# Exploring a minibinder interface on a DUF2199 protein

The starting design was a 64-residue helical minibinder against a DUF2199 domain-containing protein from Rhodospirillales. Every structure and outcome described here was computed, and none was measured.

Target sequence, possibly a single domain of the protein: MALSWLTAGSDPFKPFEFQCDLCGDLHKGSPSFANDAPYSYYRLTKSERTTQAQLTEDTCVINGESFFIRATLEIPIDDAEDPFCWGVWVSQSEKSFNRYIDTFHENQAEDGSFGWLAVTMPGYKRTGEGEPLEHLACNVEWQDKGTRPLVFPHECDHPLYGDVVDGISWDRAVELAKQILHP

Starting binder sequence: MKLTEEEVEKMSREEILELLAELKQRYPGSKIPPLKRDSPIFRKYAVRRLLRILRFIEKEEEKQ

A model of the two together, with the target as the first chain:
């Protein structure tokens, strides 16, 4: 009985919200931010997007050589019921991409892949000139149909790893939300 | 009375899973990450998330 020393009490987790001092609005619910495409797609000119890329809500293929899937990276917020949710893109080997597509209509929740994070994220600095967010290595955990994969960075020095594994403070989540809402 | 990081690190994967399941049932606002048996990365996530949840619960109990 590892929890016998805990007393019965109210659930300490509560819905995230904050009063924004920049716009005056009360923002309810944990914040989110989503990239509509991987960083490599945004580097293409409009002509190159038409001739070299195929982008859907959940997949991106560039030059038939670079493969990406849409996923979710969750950062826990202290005291909050729900995490800060980030819509991200991760690179995939062709083999993993094809397996993801071929099994898309099945329950994928016991399957997964490896991938490199392929987005920029407000509030997280890139290191290295002109690169996406550090080429962070991630486990990509596939989910049941209708749910995007979850992304779990491998241990590294980048602060994103620590934030995903340990969470962020309520105040830090407010500061990030302000940056997203008032860039 | 409190579990320490060293104590949690000594626990088996099955003991950690049972503890996380109990916390989820008792505190539904806690967010338990998926835990794959053959992924060392997810053991680290499970340990850190377990300790984070316990610290928040203990902090709230001290206020009462």
């Amino acid at each position: 009985m590892a929890l016998s020393w805990l007393t019965a009490g109210s659930d300490p987790f509560k819905p995230f919200e904050f009063q924004c001092d920049l716009c005056g609005d009360l923002h309810k619910g944990s914040p989110s931010f989503a990239n509509d495409a991987p960083y490599s797609y945004y580097r293409l000119t409009k002509s190159e997007r038409t001739t070299q890329a195929q982008l859907t809500e959940d997949t991106c293929v560039i030059n038939g050589e670079s493969f990406f899937i849409r996923a979710t990276l969750e950062i826990p917020i202290d005291d909050a019921e729900d995490p800060f949710c980030w819509g991200v893109w991760v690179s995939q080997s062709e083999k993993s991409f094809n397996r993801y597509i071929d099994t898309f209509h099945e329950n994928q929740a016991e399957d997964g892949s490896f991938g490199w994070l392929a987005v920029t994220m407000p509030g997280y600095k890139r290191t290295g000139e002109g690169e996406p967010l550090e080429h962070l290595a991630c486990n990509v955990e596939w989910q049941d149909k209708g749910t995007r994969p979850l992304v779990f960075p491998h241990e590294c020095d980048h602060p994103l790893y620590g934030d995903v594994v340990d969470g962020i403070s309520w105040d830090r989540a407010v500061e990030l939300a302000k940056q997203i809402l008032h860039p | 009375m409190k579990l320490t990081e060293e104590e949690v690190e000594k626990m088996s994967r099955e003991e950690i899973l049972e503890l996380l399941a109990e916390l989820k049932q008792r505190y539904p606002g806690s967010k338990i990450p998926p835990l794959k048996r053959d992924s060392p990365i997810f053991r680290k996530y499970a340990v850190r998330r377990l300790l984070r949840i316990l610290r928040f619960i203990e902090k709230e109990e001290e206020k009462q």

In the starting model, the binder's first residues and helix 2 lay against the target's N-terminal loop, around L3 and W5. The following binder loop ran past target F13, L150 and E141. Helix 3 stretched from target F152 and V165, past acidic D166 and D78, back to P12 and F13.

Each variant was made from, and compared with, the best design so far, called the parent.

## 1. Y45W

Replacing the binder's Y45 in helix 3 with tryptophan was disfavored by the calculation. The tyrosine had nestled among target F152, Y161, V164 and V165, and hydrogen-bonded to the backbone of P153. The variant could not be placed reliably. Tryptophan is bulkier and lacks the hydroxyl, so it may have suited neither the space nor the bond.

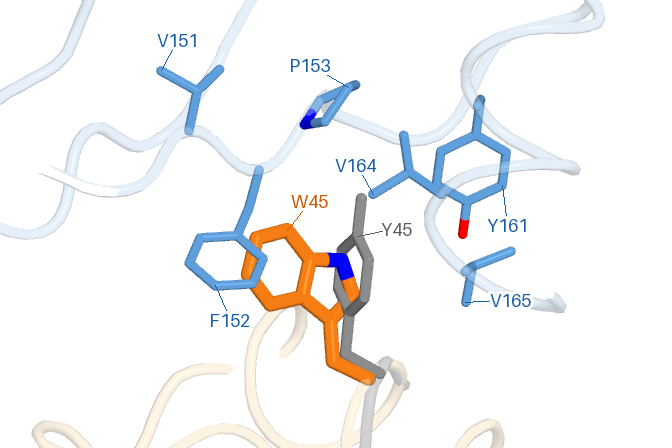
Y45W overlaid on the parent's pose near target F152, P153, Y161 and V165, with the old side chain gray, the new one orange and target residues blue. These views use one predicted model apiece and draw its polar contacts as dashes; the text goes by what most predictions agree on, which may be fewer bonds.

## 2. R48F

The R48F substitution, also in helix 3, underperformed in silico. Arginine had rested against target V165 and formed a salt bridge with D166. Phenylalanine offers a hydrophobic surface but no charge for the aspartate, a plausible cause, although no dependable pose emerged to confirm it.

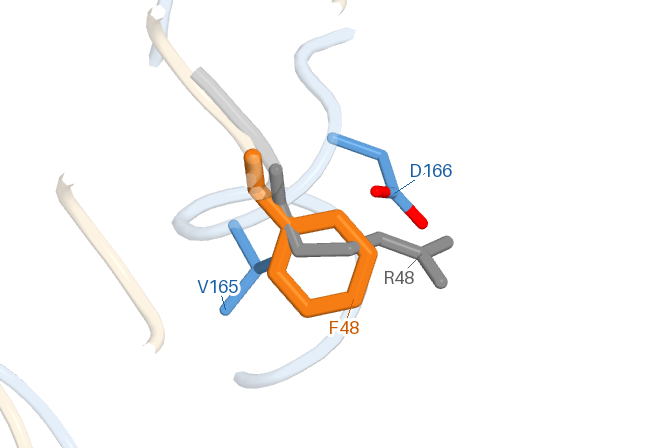
R48F with target V165 and D166.

## 3. I57V

Trimming I57 to valine, late in helix 3, was predicted to be advantageous. Isoleucine had only grazed target L6 and P12, whereas valine settled against L6, suggesting that the smaller side chain fitted more comfortably. Binder R52 stopped leaning on target D166. This variant became the parent.

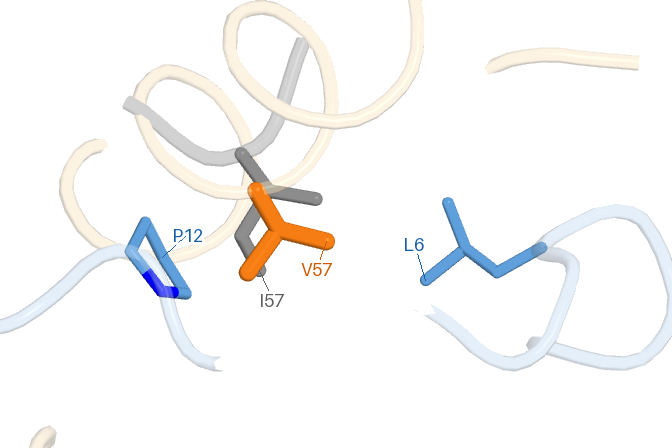
I57V with target L6 and P12.

## 4. R48G

Glycine in place of R48 was inferior by the score. The salt bridge to target D166 vanished, and contact with V165 became faint. Binder R49 also lost its hydrogen bond to the V165 backbone, and binder F56 drew away from target P12 and D79. Both replacements at 48 removed the positive charge, pointing to the salt bridge as useful, though glycine may also have loosened the helix.

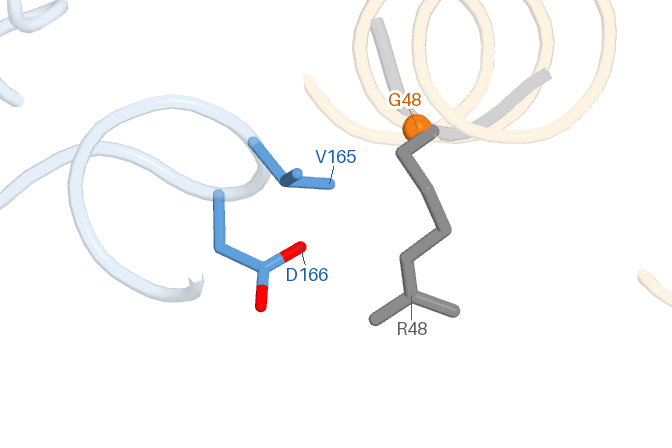
R48G with target V165 and D166.

## 5. R52Q

The R52Q substitution in helix 3 was predicted to be severely damaging. Arginine had lain against target P76, hydrogen-bonded to the I77 backbone and paired with D78. The variant's placement was uncertain, but shorter, neutral glutamine probably could not engage this acidic loop in the same way.

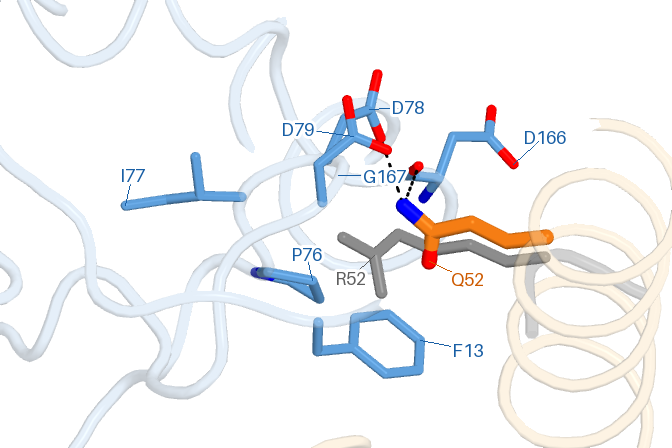
R52Q with target P76, I77, D78 and D166.

## 6. K2P, G29N and R52Q

Combining the loop substitutions K2P and G29N with R52Q greatly underperformed the parent in silico. Binder P2 kept the contact with target W5, but N29 gave up a backbone hydrogen bond to D11. Q52 bonded to the backbone of target D166 instead of engaging P76, I77 and D78, and binder R49 lost its bonds to V164 and V165. R52Q had been enough for a large drop alone, so the other substitutions could not be judged.

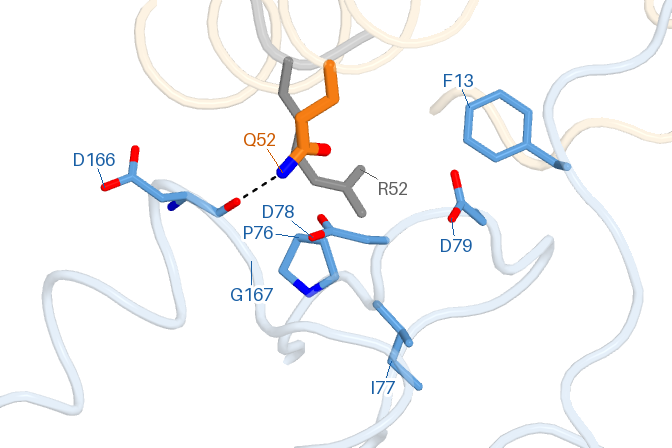
R52Q with target P76, I77, D78 and D166.

## 7. S30Y

The calculation strongly disfavored S30Y, in the loop after helix 2. Tyrosine touched target F13 just as serine had, while distant binder E58 lost contact with target W5. These changes hardly explain so large a drop, though the bulky ring may have shifted how the binder sat.

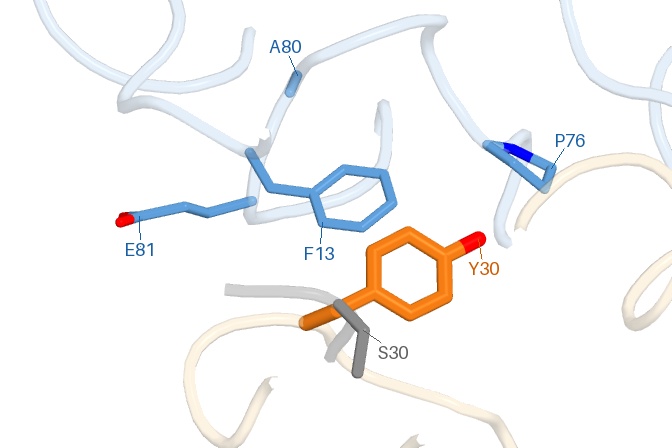
S30Y with target F13, P76, A80 and E81.

## 8. V57Y

Tyrosine at binder position 57 was far inferior by the score. Valine had fitted against target L6, and the variant had no trustworthy pose. Since valine had also bettered isoleucine, limited room beside the target's N-terminal loop is a reasonable inference.

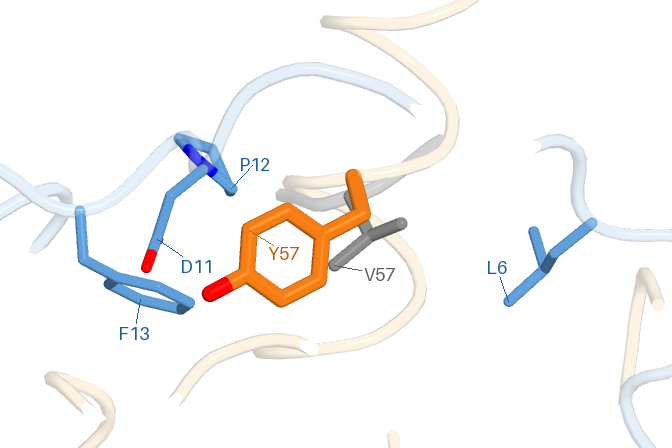
V57Y overlaid on the parent's pose near target L6, D11, P12 and F13.

## 9. L19I, R26K and L54F

Together, L19I and R26K in helix 2 and L54F in helix 3 were predicted to be highly damaging. Binder I19 kept target L3 but lost A2, and K26 lacked arginine's hydrogen bond to the L3 backbone. F54 met target W5 and L6 more fully than leucine had met this loop, yet binder K2, R49 and F56 all shed contacts. No single substitution could be blamed.

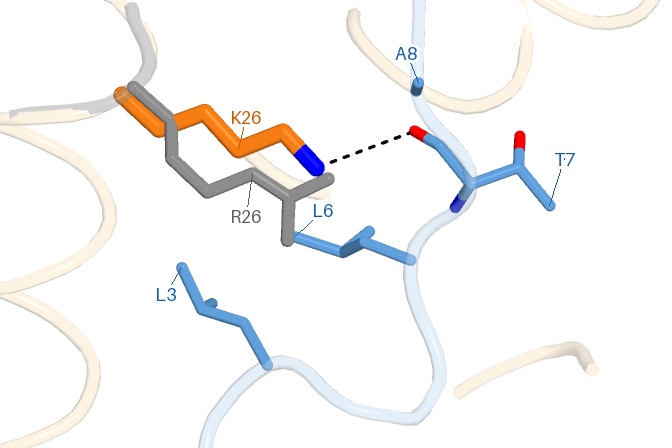
R26K with target L3, L6, T7 and A8.

## 10. P34L

The loop substitution P34L outperformed the parent in silico. Proline had touched target L150, whereas leucine made no consistent target contact, and binder R49 lost its bond to the V165 backbone. The contacts do not explain the gain; perhaps removing proline let the loop relax. P34L was carried forward alongside I57V.

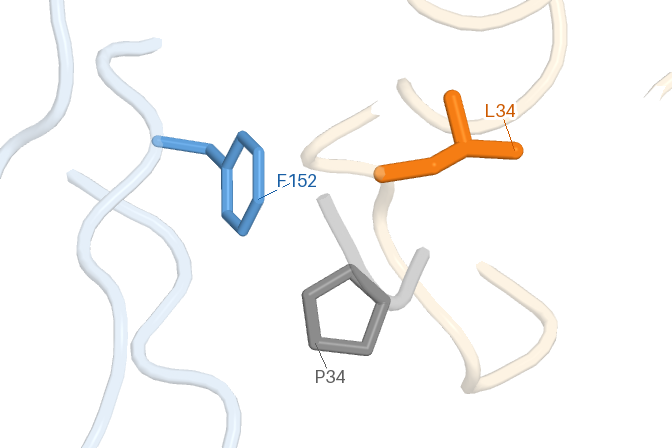
P34L near target F152, with the previous binder overlaid on the new pose.

## 11. F56P

Introducing proline at F56 in helix 3 was heavily disfavored by the calculation. The phenylalanine had spanned target P12, F13, D78 and D79, and the variant could not be positioned with confidence. Proline lacks the backbone hydrogen that a helix needs, so it probably distorted this stretch.

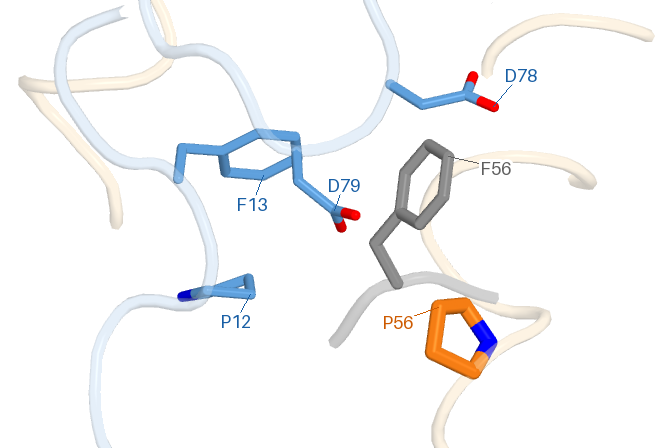
F56P overlaid on the parent's pose near target P12, F13, D78 and D79.

## 12. Y45W

On the updated parent, Y45W was far inferior by the score. Tryptophan retained only target V165, giving up F152, Y161, V164 and the hydrogen bond to P153. Nearby binder S39 and I41 also let go of target N139. This supported the idea that the site matched tyrosine's shape and hydroxyl.

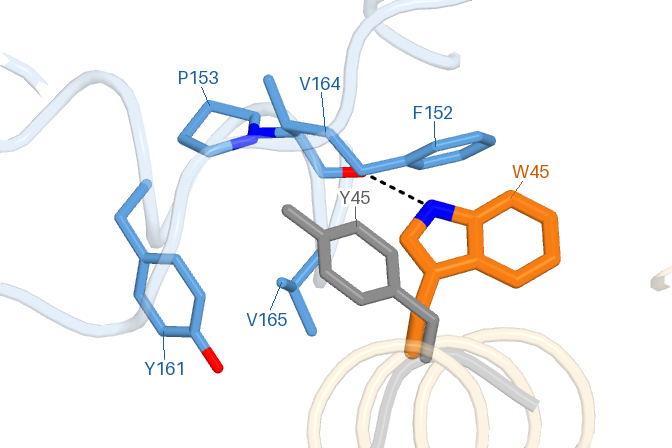
Y45W with target F152, P153, Y161, V164 and V165.

## 13. L19V, L35P and F56A

The calculation favored the combination of L19V in helix 2, L35P in the loop and F56A in helix 3. Each new residue kept part of its predecessor's footprint on the target: V19 held L3 but not A2, P35 held F152 but not E141, and A56 held P12 and F13 but not D78 or D79. Binder R49 regained its bond to the V165 backbone, while R52 lost its D78 salt bridge and a bond to the D166 backbone.

Alanine suits helices and proline can stiffen loops, but the gain could not be assigned to any one substitution. All three entered the parent.

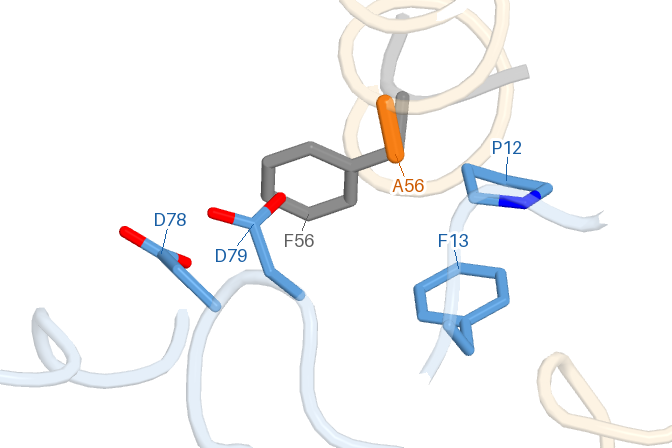
F56A with target P12, F13, D78 and D79.

## 14. M1G

At the binder's N-terminus, M1G was predicted to be tolerated, with essentially no change. The hydrogen bond to target W5 came from the binder's backbone, so glycine could still make it. Binder I32 and V57 picked up target P76 and P12, respectively, without evident benefit. The parent was kept.

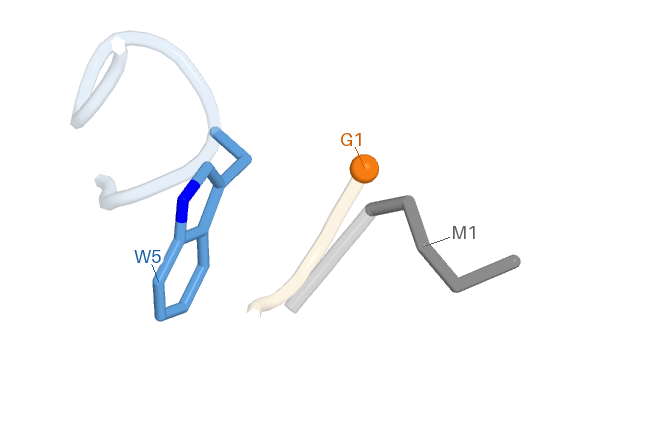
M1G with target W5.

## 15. A56T

Threonine at position 56 performed about as well as alanine in silico. It preserved the contacts with target P12 and F13 and added a hydrogen bond to D79. Threonine's poorer fit to helices may have offset that bond. Alanine stayed.

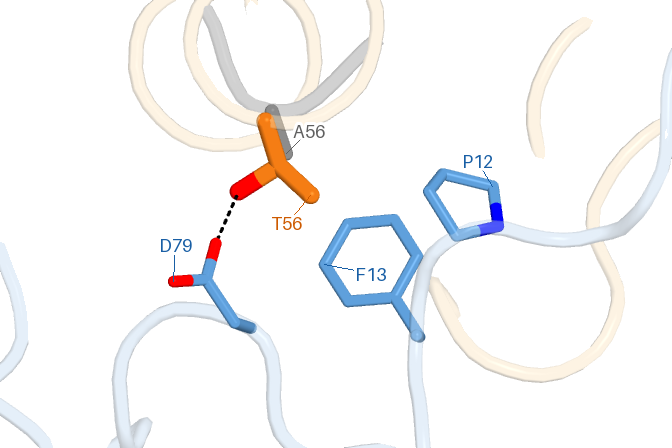
A56T with target P12, F13 and D79.

## 16. K36F, R52Q and E61M

A variant with K36F in the loop and R52Q and E61M in helix 3 underperformed in silico. Binder F36 kept the backbone hydrogen bond to target E141 and met E110, but lost lysine's bond to A109. M61, like glutamate, merely brushed the target. Q52 again left P76 and I77 for D166, and binder K44 lost its salt bridge to target E155.

The effects could not be separated. This parent already lacked the D78 salt bridge, so if R52Q contributed, arginine's reach to P76 and I77 probably mattered too.

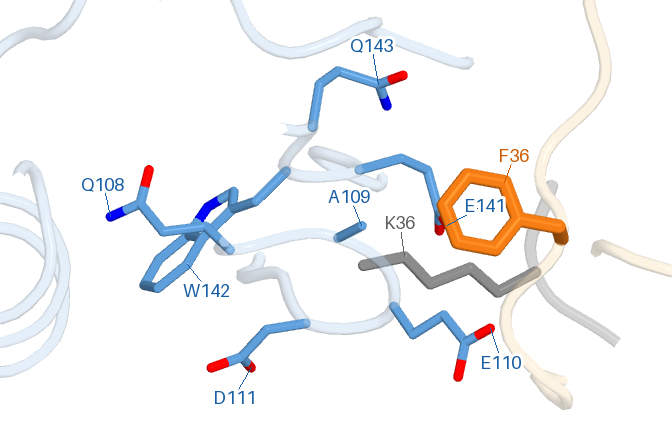
K36F with target A109, E110, D111 and E141.

## 17. S30G

The loop substitution S30G was neutral by the score. Serine had rested against target F13, while glycine only skimmed F13 and E81. Given the tyrosine result, staying small seemed more important here than making the contact. The parent was unchanged.

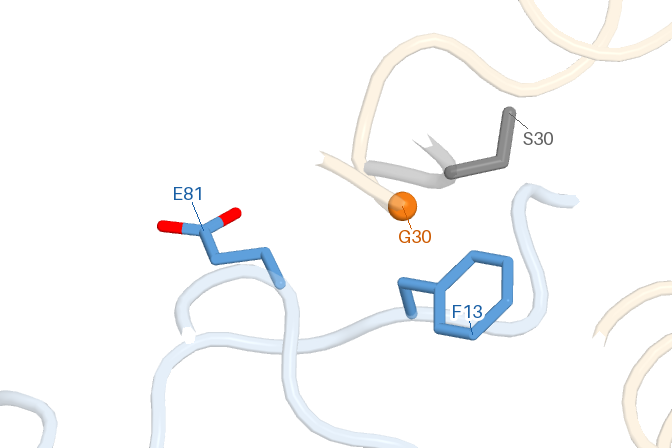
S30G with target F13 and E81.

## What the predictions favor against this target

The best design was variant 13, carrying L19V, P34L, L35P, F56A and I57V. It was far superior to the starting design by the score, and its interface was predicted with confidence.

Final binder sequence: MKLTEEEVEKMSREEILEVLAELKQRYPGSKIPLPKRDSPIFRKYAVRRLLRILRAVEKEEEKQ

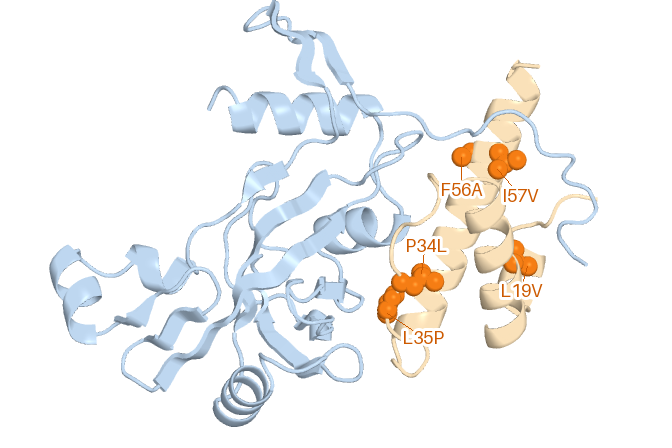
The final complex, with the target pale blue, the binder pale orange and side chains that differ from the start as orange spheres.

The predictions favor an interface carried by binder helix 3. They prefer tyrosine at 45, seated among target F152, Y161, V164 and V165 and bonded to P153. They also favor arginine at 48 for target D166, and at 52 for P76 and the I77 backbone. Binder K44 and R49 added modelled polar links to E155 and the V164 and V165 backbone, though neither was varied.

Near the target's N-terminal loop, small side chains fared well in the calculations: valine at 57, alanine or threonine at 56, and serine or glycine at 30. Leucine was preferred to proline at 34, for unclear reasons, while V19 and P35 were supported only in combination with A56.

The predictions argue against tryptophan at 45, removing either arginine at 48 or 52, tyrosine at 30 or 57, and a helix-breaking proline at 56.